Biochemist: The target is a DUF1934 family protein from Erysipelotrichaceae, with this sequence: MTPFIVLKDLTNDEVVYEGEGTIRTQGGLQVIEFGGKDGAFRYSFDDRHCEITSRQEVTVHLNVGLDPVSHGWIDTPYGRIDVETFTKKYEIQNNVVEVAYTLSLHGNEQLFHFKLEIQEKE

The starting antibody Fv, numbered sequentially along each chain, is: VH: QVQLKQSGPGLVQPSQSLSITCTVSGFSLRSYDVHWVRQSPGKGLEWLGVIRTIDKTDYNTPFTSRLSINKDNSKSQVFFKMNSLQSNDTAIYYCARTTILGLGAMDYWGQGTLVTVSA VL: DILLTQSPVILSVSPGERVSFSCRASQSVDILLHWYQQRTNGSPRLLIKYASKLVSGIPSRFSGSGSGTDFTLSINSVESEDIADYYCQQYYSKPTTFGAGTKLELK

Structural biologist: Every structure here is computed, and every verdict on binding is a prediction rather than a measurement.

Biochemist: How would binding shift with heavy-chain I54→T + light-chain Y50→N?

Structural biologist: It is predicted to weaken sharply. Heavy-chain I54 rests on target L111, while light-chain Y50 hydrogen-bonds to target E57 and lies against V58, T76 and Y78. Both replacements offer less nonpolar surface, but no reliable pose emerges, and neither can be singled out.

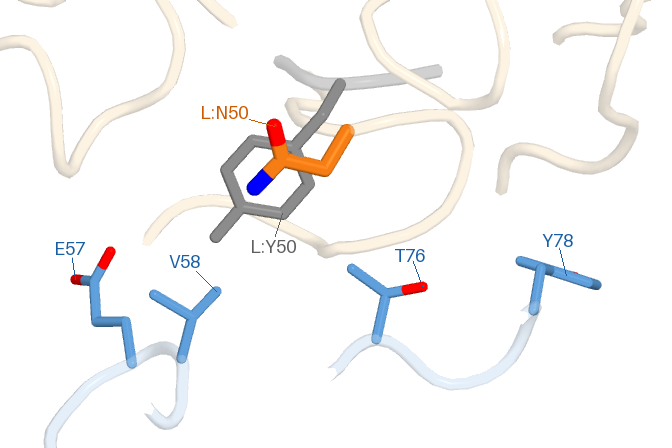
Light-chain Y50→N beside target E57, V58, T76 and Y78, with the old side chain gray, the new one orange and target residues blue. Here and below, any dashes link polar atoms that lie close in one sampled model; the text counts only contacts that most of the models share.

Biochemist: Would heavy-chain I100→L improve on the working design?

Structural biologist: No, it is a predicted setback. This CDR-H3 position keeps its backbone hydrogen bond to target Q110 and its packing on L103 and L105, but trades S104 and F112 for N108. Heavy-chain T99 also loses its hydrogen bond to Q110. Isoleucine's branching may fit better here.

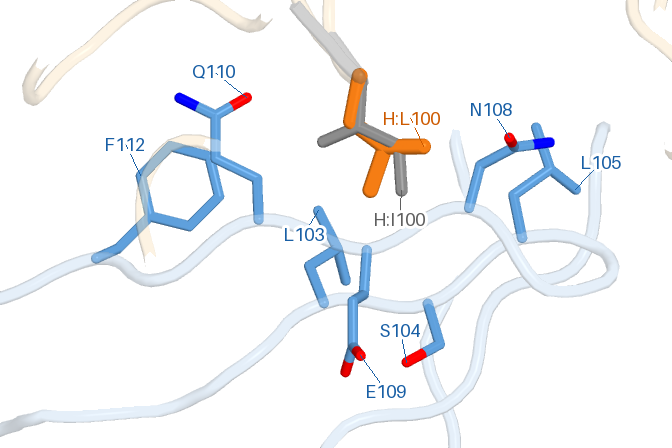
Heavy-chain I100→L among target L103, L105, N108, Q110 and F112.

Biochemist: How would you categorise light-chain K49→Y?

Structural biologist: Strongly affinity-reducing in the prediction, with no dependable pose. This framework lysine forms a salt bridge with target E57, and tyrosine has no positive charge to offer, which probably explains the loss.

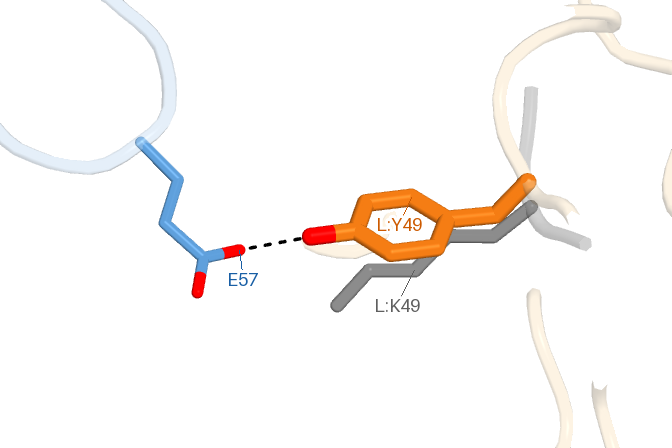
Light-chain K49→Y near target E57.

Biochemist: Does binding drop with heavy-chain R30→F + light-chain Y92→L?

Structural biologist: Yes, predicted binding drops steeply. Heavy-chain R30 leans on target T11, and light-chain Y92 packs against target H106 with a backbone hydrogen bond. Leucine could keep that bond in principle, but the variant's placement is too uncertain to tell, or to apportion the loss.

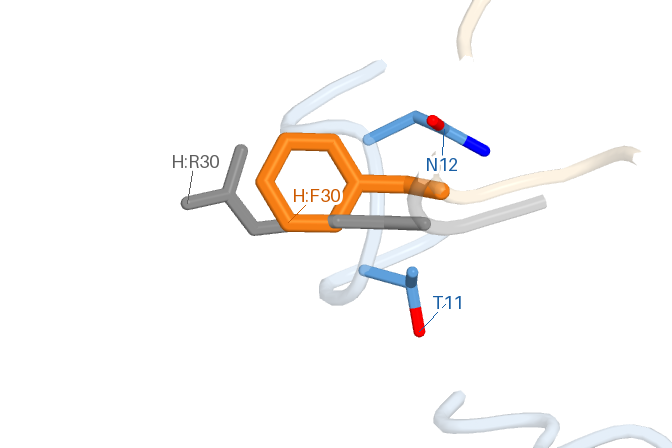
Heavy-chain R30→F near target T11 and N12.

Biochemist: Is heavy-chain S28→E + I100→L deleterious?

Structural biologist: Yes, severely, by prediction, and no convincing pose remains. The leucine alone costs less, so the glutamate seems to add harm. Heavy-chain S28 hydrogen-bonds to target N12, an arrangement that a longer, charged side chain may not reproduce.

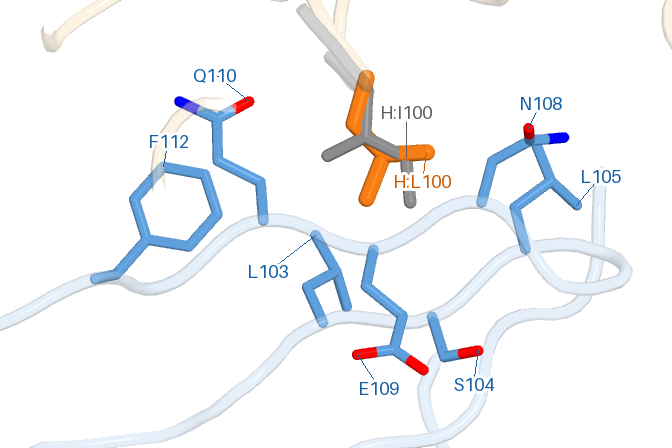
Heavy-chain I100→L beside target L103, L105, Q110 and F112.

Biochemist: What would light-chain L32→D do to binding?

Structural biologist: It would likely weaken greatly, with the docking left unresolved. This CDR-L1 leucine meets target I81, and burying a carboxylate against a hydrophobic side chain is usually costly.

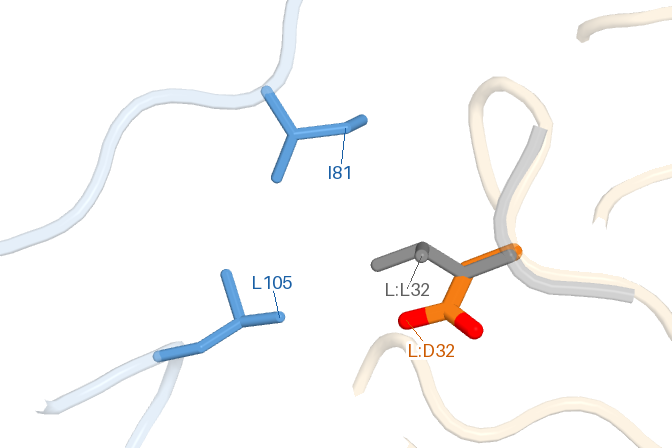
Light-chain L32→D, laid onto the earlier design's pose, near target I81 and L105.

Biochemist: Would light-chain S52→F + Y91→H be a step up?

Structural biologist: No, the prediction is a step down. The phenylalanine extends serine's contact with target Y78 to T76 and P77. The histidine keeps tyrosine's hydrogen bond to target N108 but loses the packing there. Light-chain I31, L32 and Y50 also let go of target G79, I81 and T76 respectively, perhaps outweighing the gains. Either edit could be responsible.

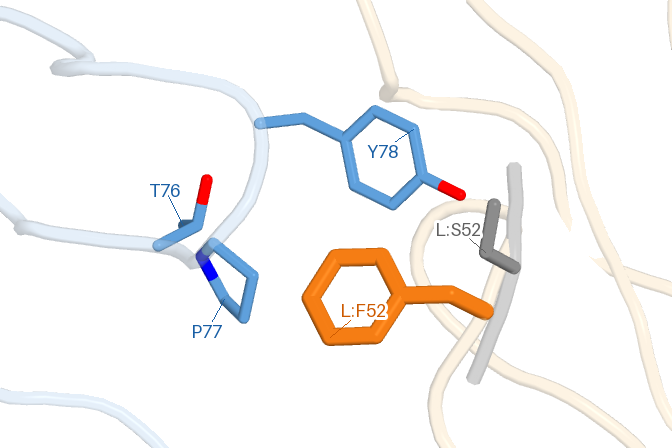
Light-chain S52→F beside target T76, P77 and Y78.

Biochemist: Where does heavy-chain S31→Y + I54→N fall?

Structural biologist: It is strongly affinity-reducing as modelled, without a trustworthy pose. Heavy-chain S31 hydrogen-bonds to target N12 and, through the backbone, Q110. Tyrosine may crowd that spot, while asparagine is a polar substitute for the isoleucine against target L111. Their effects can't be separated.

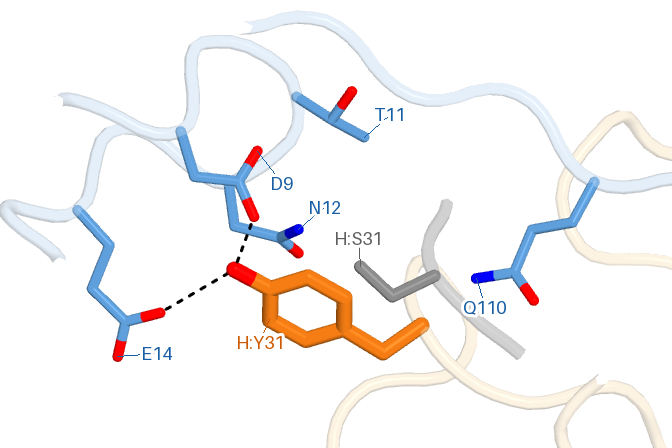
Heavy-chain S31→Y near target D9, T11, N12, E14 and Q110.

Biochemist: Does binding fall with heavy-chain T53→Y + light-chain K94→T?

Structural biologist: Yes, it is expected to fall a long way. Heavy-chain T53 sits against target Q110, whereas light-chain K94 only grazes target G107. A large ring might not fit in threonine's place, though without a credible pose that is conjecture.

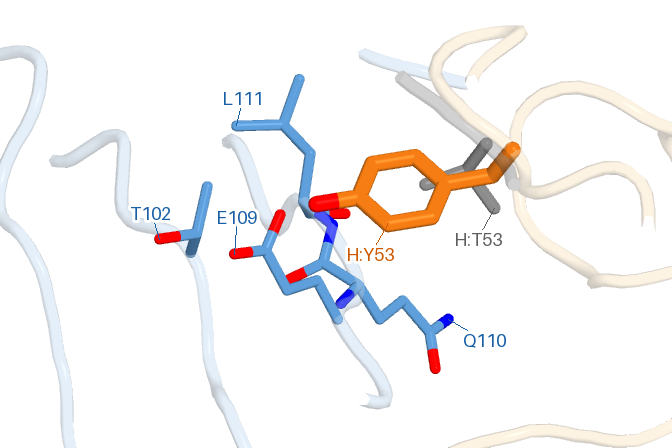
Heavy-chain T53→Y near target T102, E109, Q110 and L111.

Biochemist: Is heavy-chain D33→S + D58→N harmful?

Structural biologist: Yes, very harmful in the prediction, and the complex is no longer well defined. Heavy-chain D33 just brushes target E109, and D58 has no consistent target contact, so the contacts don't explain this.

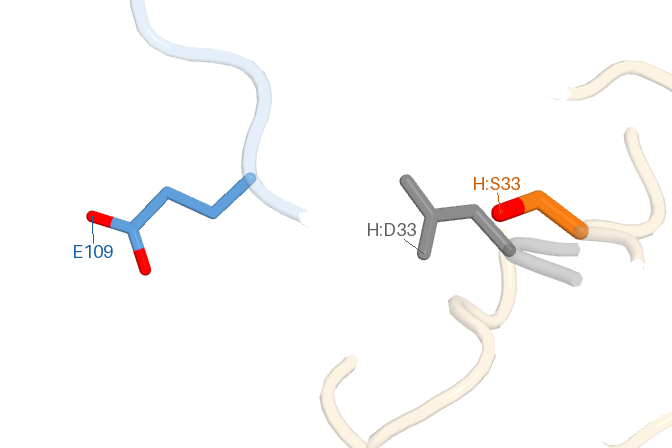
Heavy-chain D33→S near target E109.

Biochemist: How would binding respond to light-chain Y50→L?

Structural biologist: It would probably weaken drastically, with no reliable pose. Leucine is hydrophobic, but lacks both the hydroxyl for target E57 and the flat ring that lies against V58, T76 and Y78. This CDR-L2 position seems to need one or both.

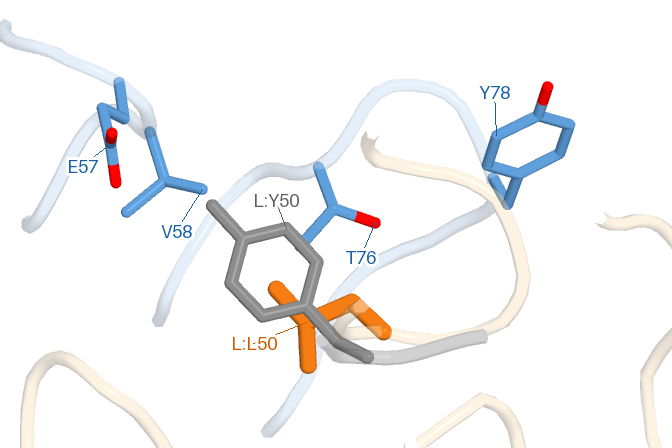
Light-chain Y50→L beside target E57, V58, T76 and Y78.

Biochemist: Would swapping in light-chain S52→R improve our hit?

Structural biologist: Yes, it is a predicted improvement and becomes the working design. Arginine packs on target Y78, as serine does, and heavy-chain L103 gains contact with target I81. A long, positive side chain can lie favorably along an aromatic ring, which may be the benefit.

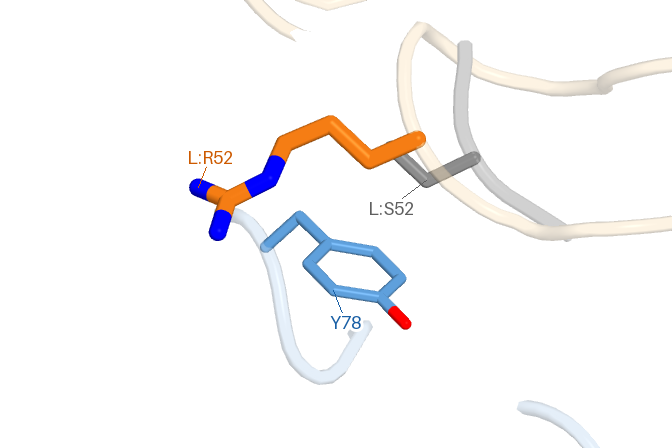
Light-chain S52→R beside target Y78.

Biochemist: How would you class heavy-chain T99→S + light-chain K94→T?

Structural biologist: Affinity-enhancing, by prediction, so both join the working design. Heavy-chain position 99 only skims target Q110 before and after, and light-chain position 94 moves from brushing target G107 and N108 to brushing H106 and N108. Heavy-chain I100 shifts from target S104, L105 and F112 to N108 and E109, and heavy-chain L103 reaches target I74. The smaller side chains may let CDR-H3 resettle, but neither earns the credit alone.

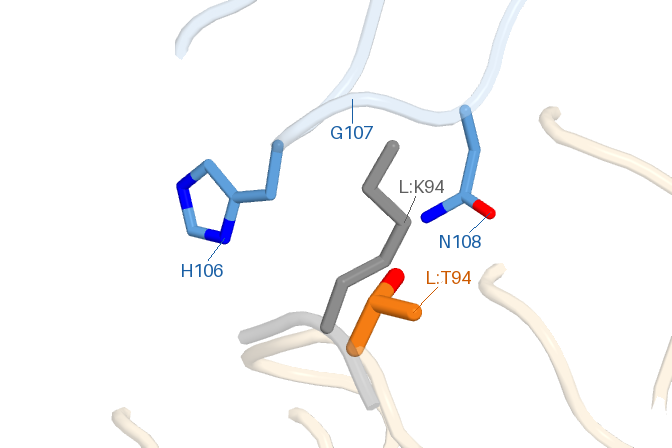
Light-chain K94→T near target H106, G107 and N108.

Biochemist: Does light-chain L32→F make binding drop?

Structural biologist: Yes, the predicted drop is large. The ring keeps target I81 and adds L105 and H106, and heavy-chain I100 regains its former partners. However, heavy-chain I54 loses target L111, heavy-chain L103 loses target I74, and light-chain D30 loses target I81. The extra bulk may disturb the wider fit.

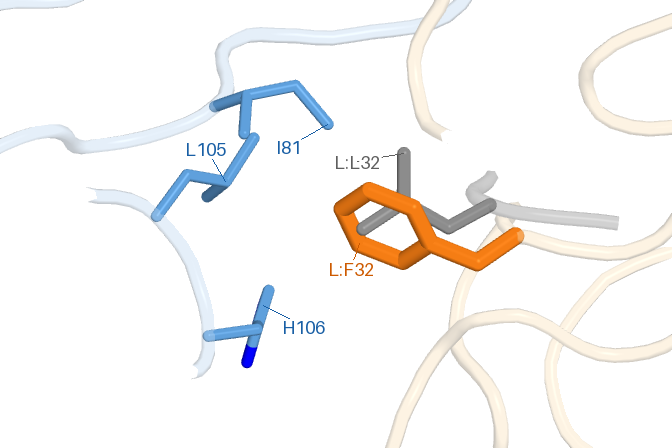
Light-chain L32→F beside target I81, L105 and H106.

Biochemist: Is light-chain Y91→E detrimental?

Structural biologist: Yes, it is predicted to be highly detrimental, leaving the pose uncertain. This CDR-L3 tyrosine both hydrogen-bonds to target N108 and packs against it. Glutamate could accept a hydrogen bond, but probably can't replace the ring's packing, and it introduces a charge.

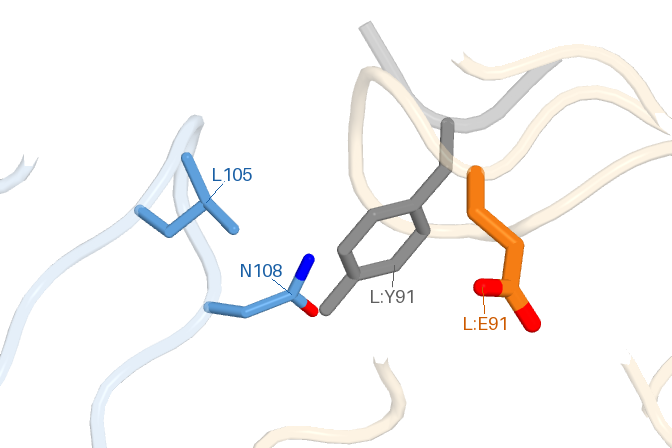
Light-chain Y91→E near target L105 and N108.

Biochemist: Which way would heavy-chain R52→K + I100→Y move binding?

Structural biologist: It would likely become far weaker, with no settled pose. Heavy-chain R52 packs on and hydrogen-bonds to target N108, and lysine keeps the charge without the flat guanidinium group. Tyrosine may be too large for I100's place among target L103, N108, E109 and Q110. The cause could be either.

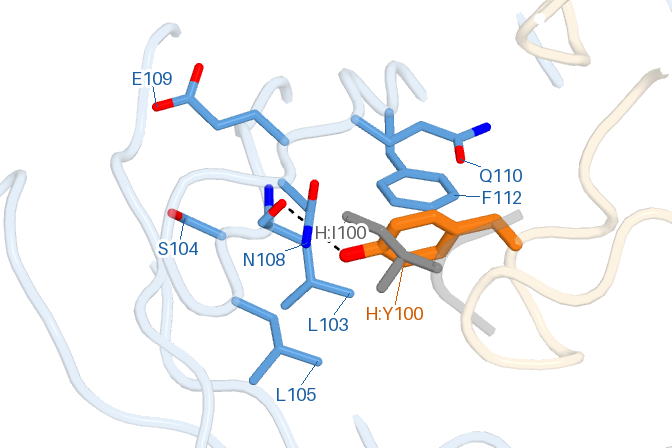
Heavy-chain I100→Y among target L103, N108, E109 and Q110.

Biochemist: Would heavy-chain R52→Y + I54→T beat the working design?

Structural biologist: No, it is a computed setback. Tyrosine preserves both interactions with target N108 and adds E109. Threonine keeps isoleucine's contact with E109 and gains a hydrogen bond to it, but gives up target L111. Losing that hydrophobic contact, or arginine's charge, may outweigh the additions.

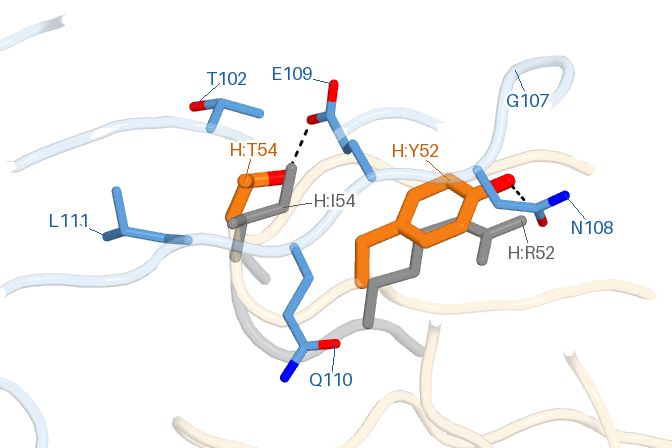
Heavy-chain R52→Y + I54→T near target N108, E109, Q110 and L111.

Biochemist: Which design comes out best overall?

Structural biologist: The one carrying light-chain S52→R + K94→T and heavy-chain T99→S. Its predicted binding is far better than the starting design's, and its interface is modelled with confidence. Its sequence is: VH: QVQLKQSGPGLVQPSQSLSITCTVSGFSLRSYDVHWVRQSPGKGLEWLGVIRTIDKTDYNTPFTSRLSINKDNSKSQVFFKMNSLQSNDTAIYYCARTSILGLGAMDYWGQGTLVTVSA VL: DILLTQSPVILSVSPGERVSFSCRASQSVDILLHWYQQRTNGSPRLLIKYARKLVSGIPSRFSGSGSGTDFTLSINSVESEDIADYYCQQYYSTPTTFGAGTKLELK

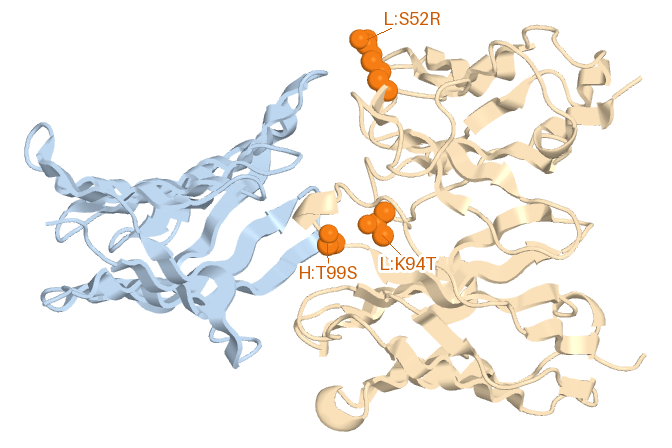
The whole final complex, with the target pale blue, the binder pale orange and side chains that differ from the start as orange spheres.

Biochemist: So what does this target want from a binder?

Structural biologist: On the light chain, the predictions favor positive K49 and aromatic, hydrogen-bonding Y50 at target E57, arginine at position 52 against target Y78, aliphatic I31 and L32 on target I81, and the rings of Y91 and Y92 at target N108 and H106.

On the heavy chain, they favor I100 against target L103 and the stretch from N108 to Q110, with leucines at 101 and 103 covering target V60, F112 and I74. They also favor retaining R52 at target N108, hydrophobic I54 on target L111, and small, polar S28 and S31 at target N12, though those were only changed in pairs. Heavy-chain S99 and light-chain T94 are favored together.

They argue against acidic residues at light-chain 32 or 91, extra bulk at light-chain 32, replacing light-chain K49 or Y50, and even leucine at heavy-chain 100. A new contact at the edited position is no guarantee of better predicted binding, especially when contacts elsewhere are lost.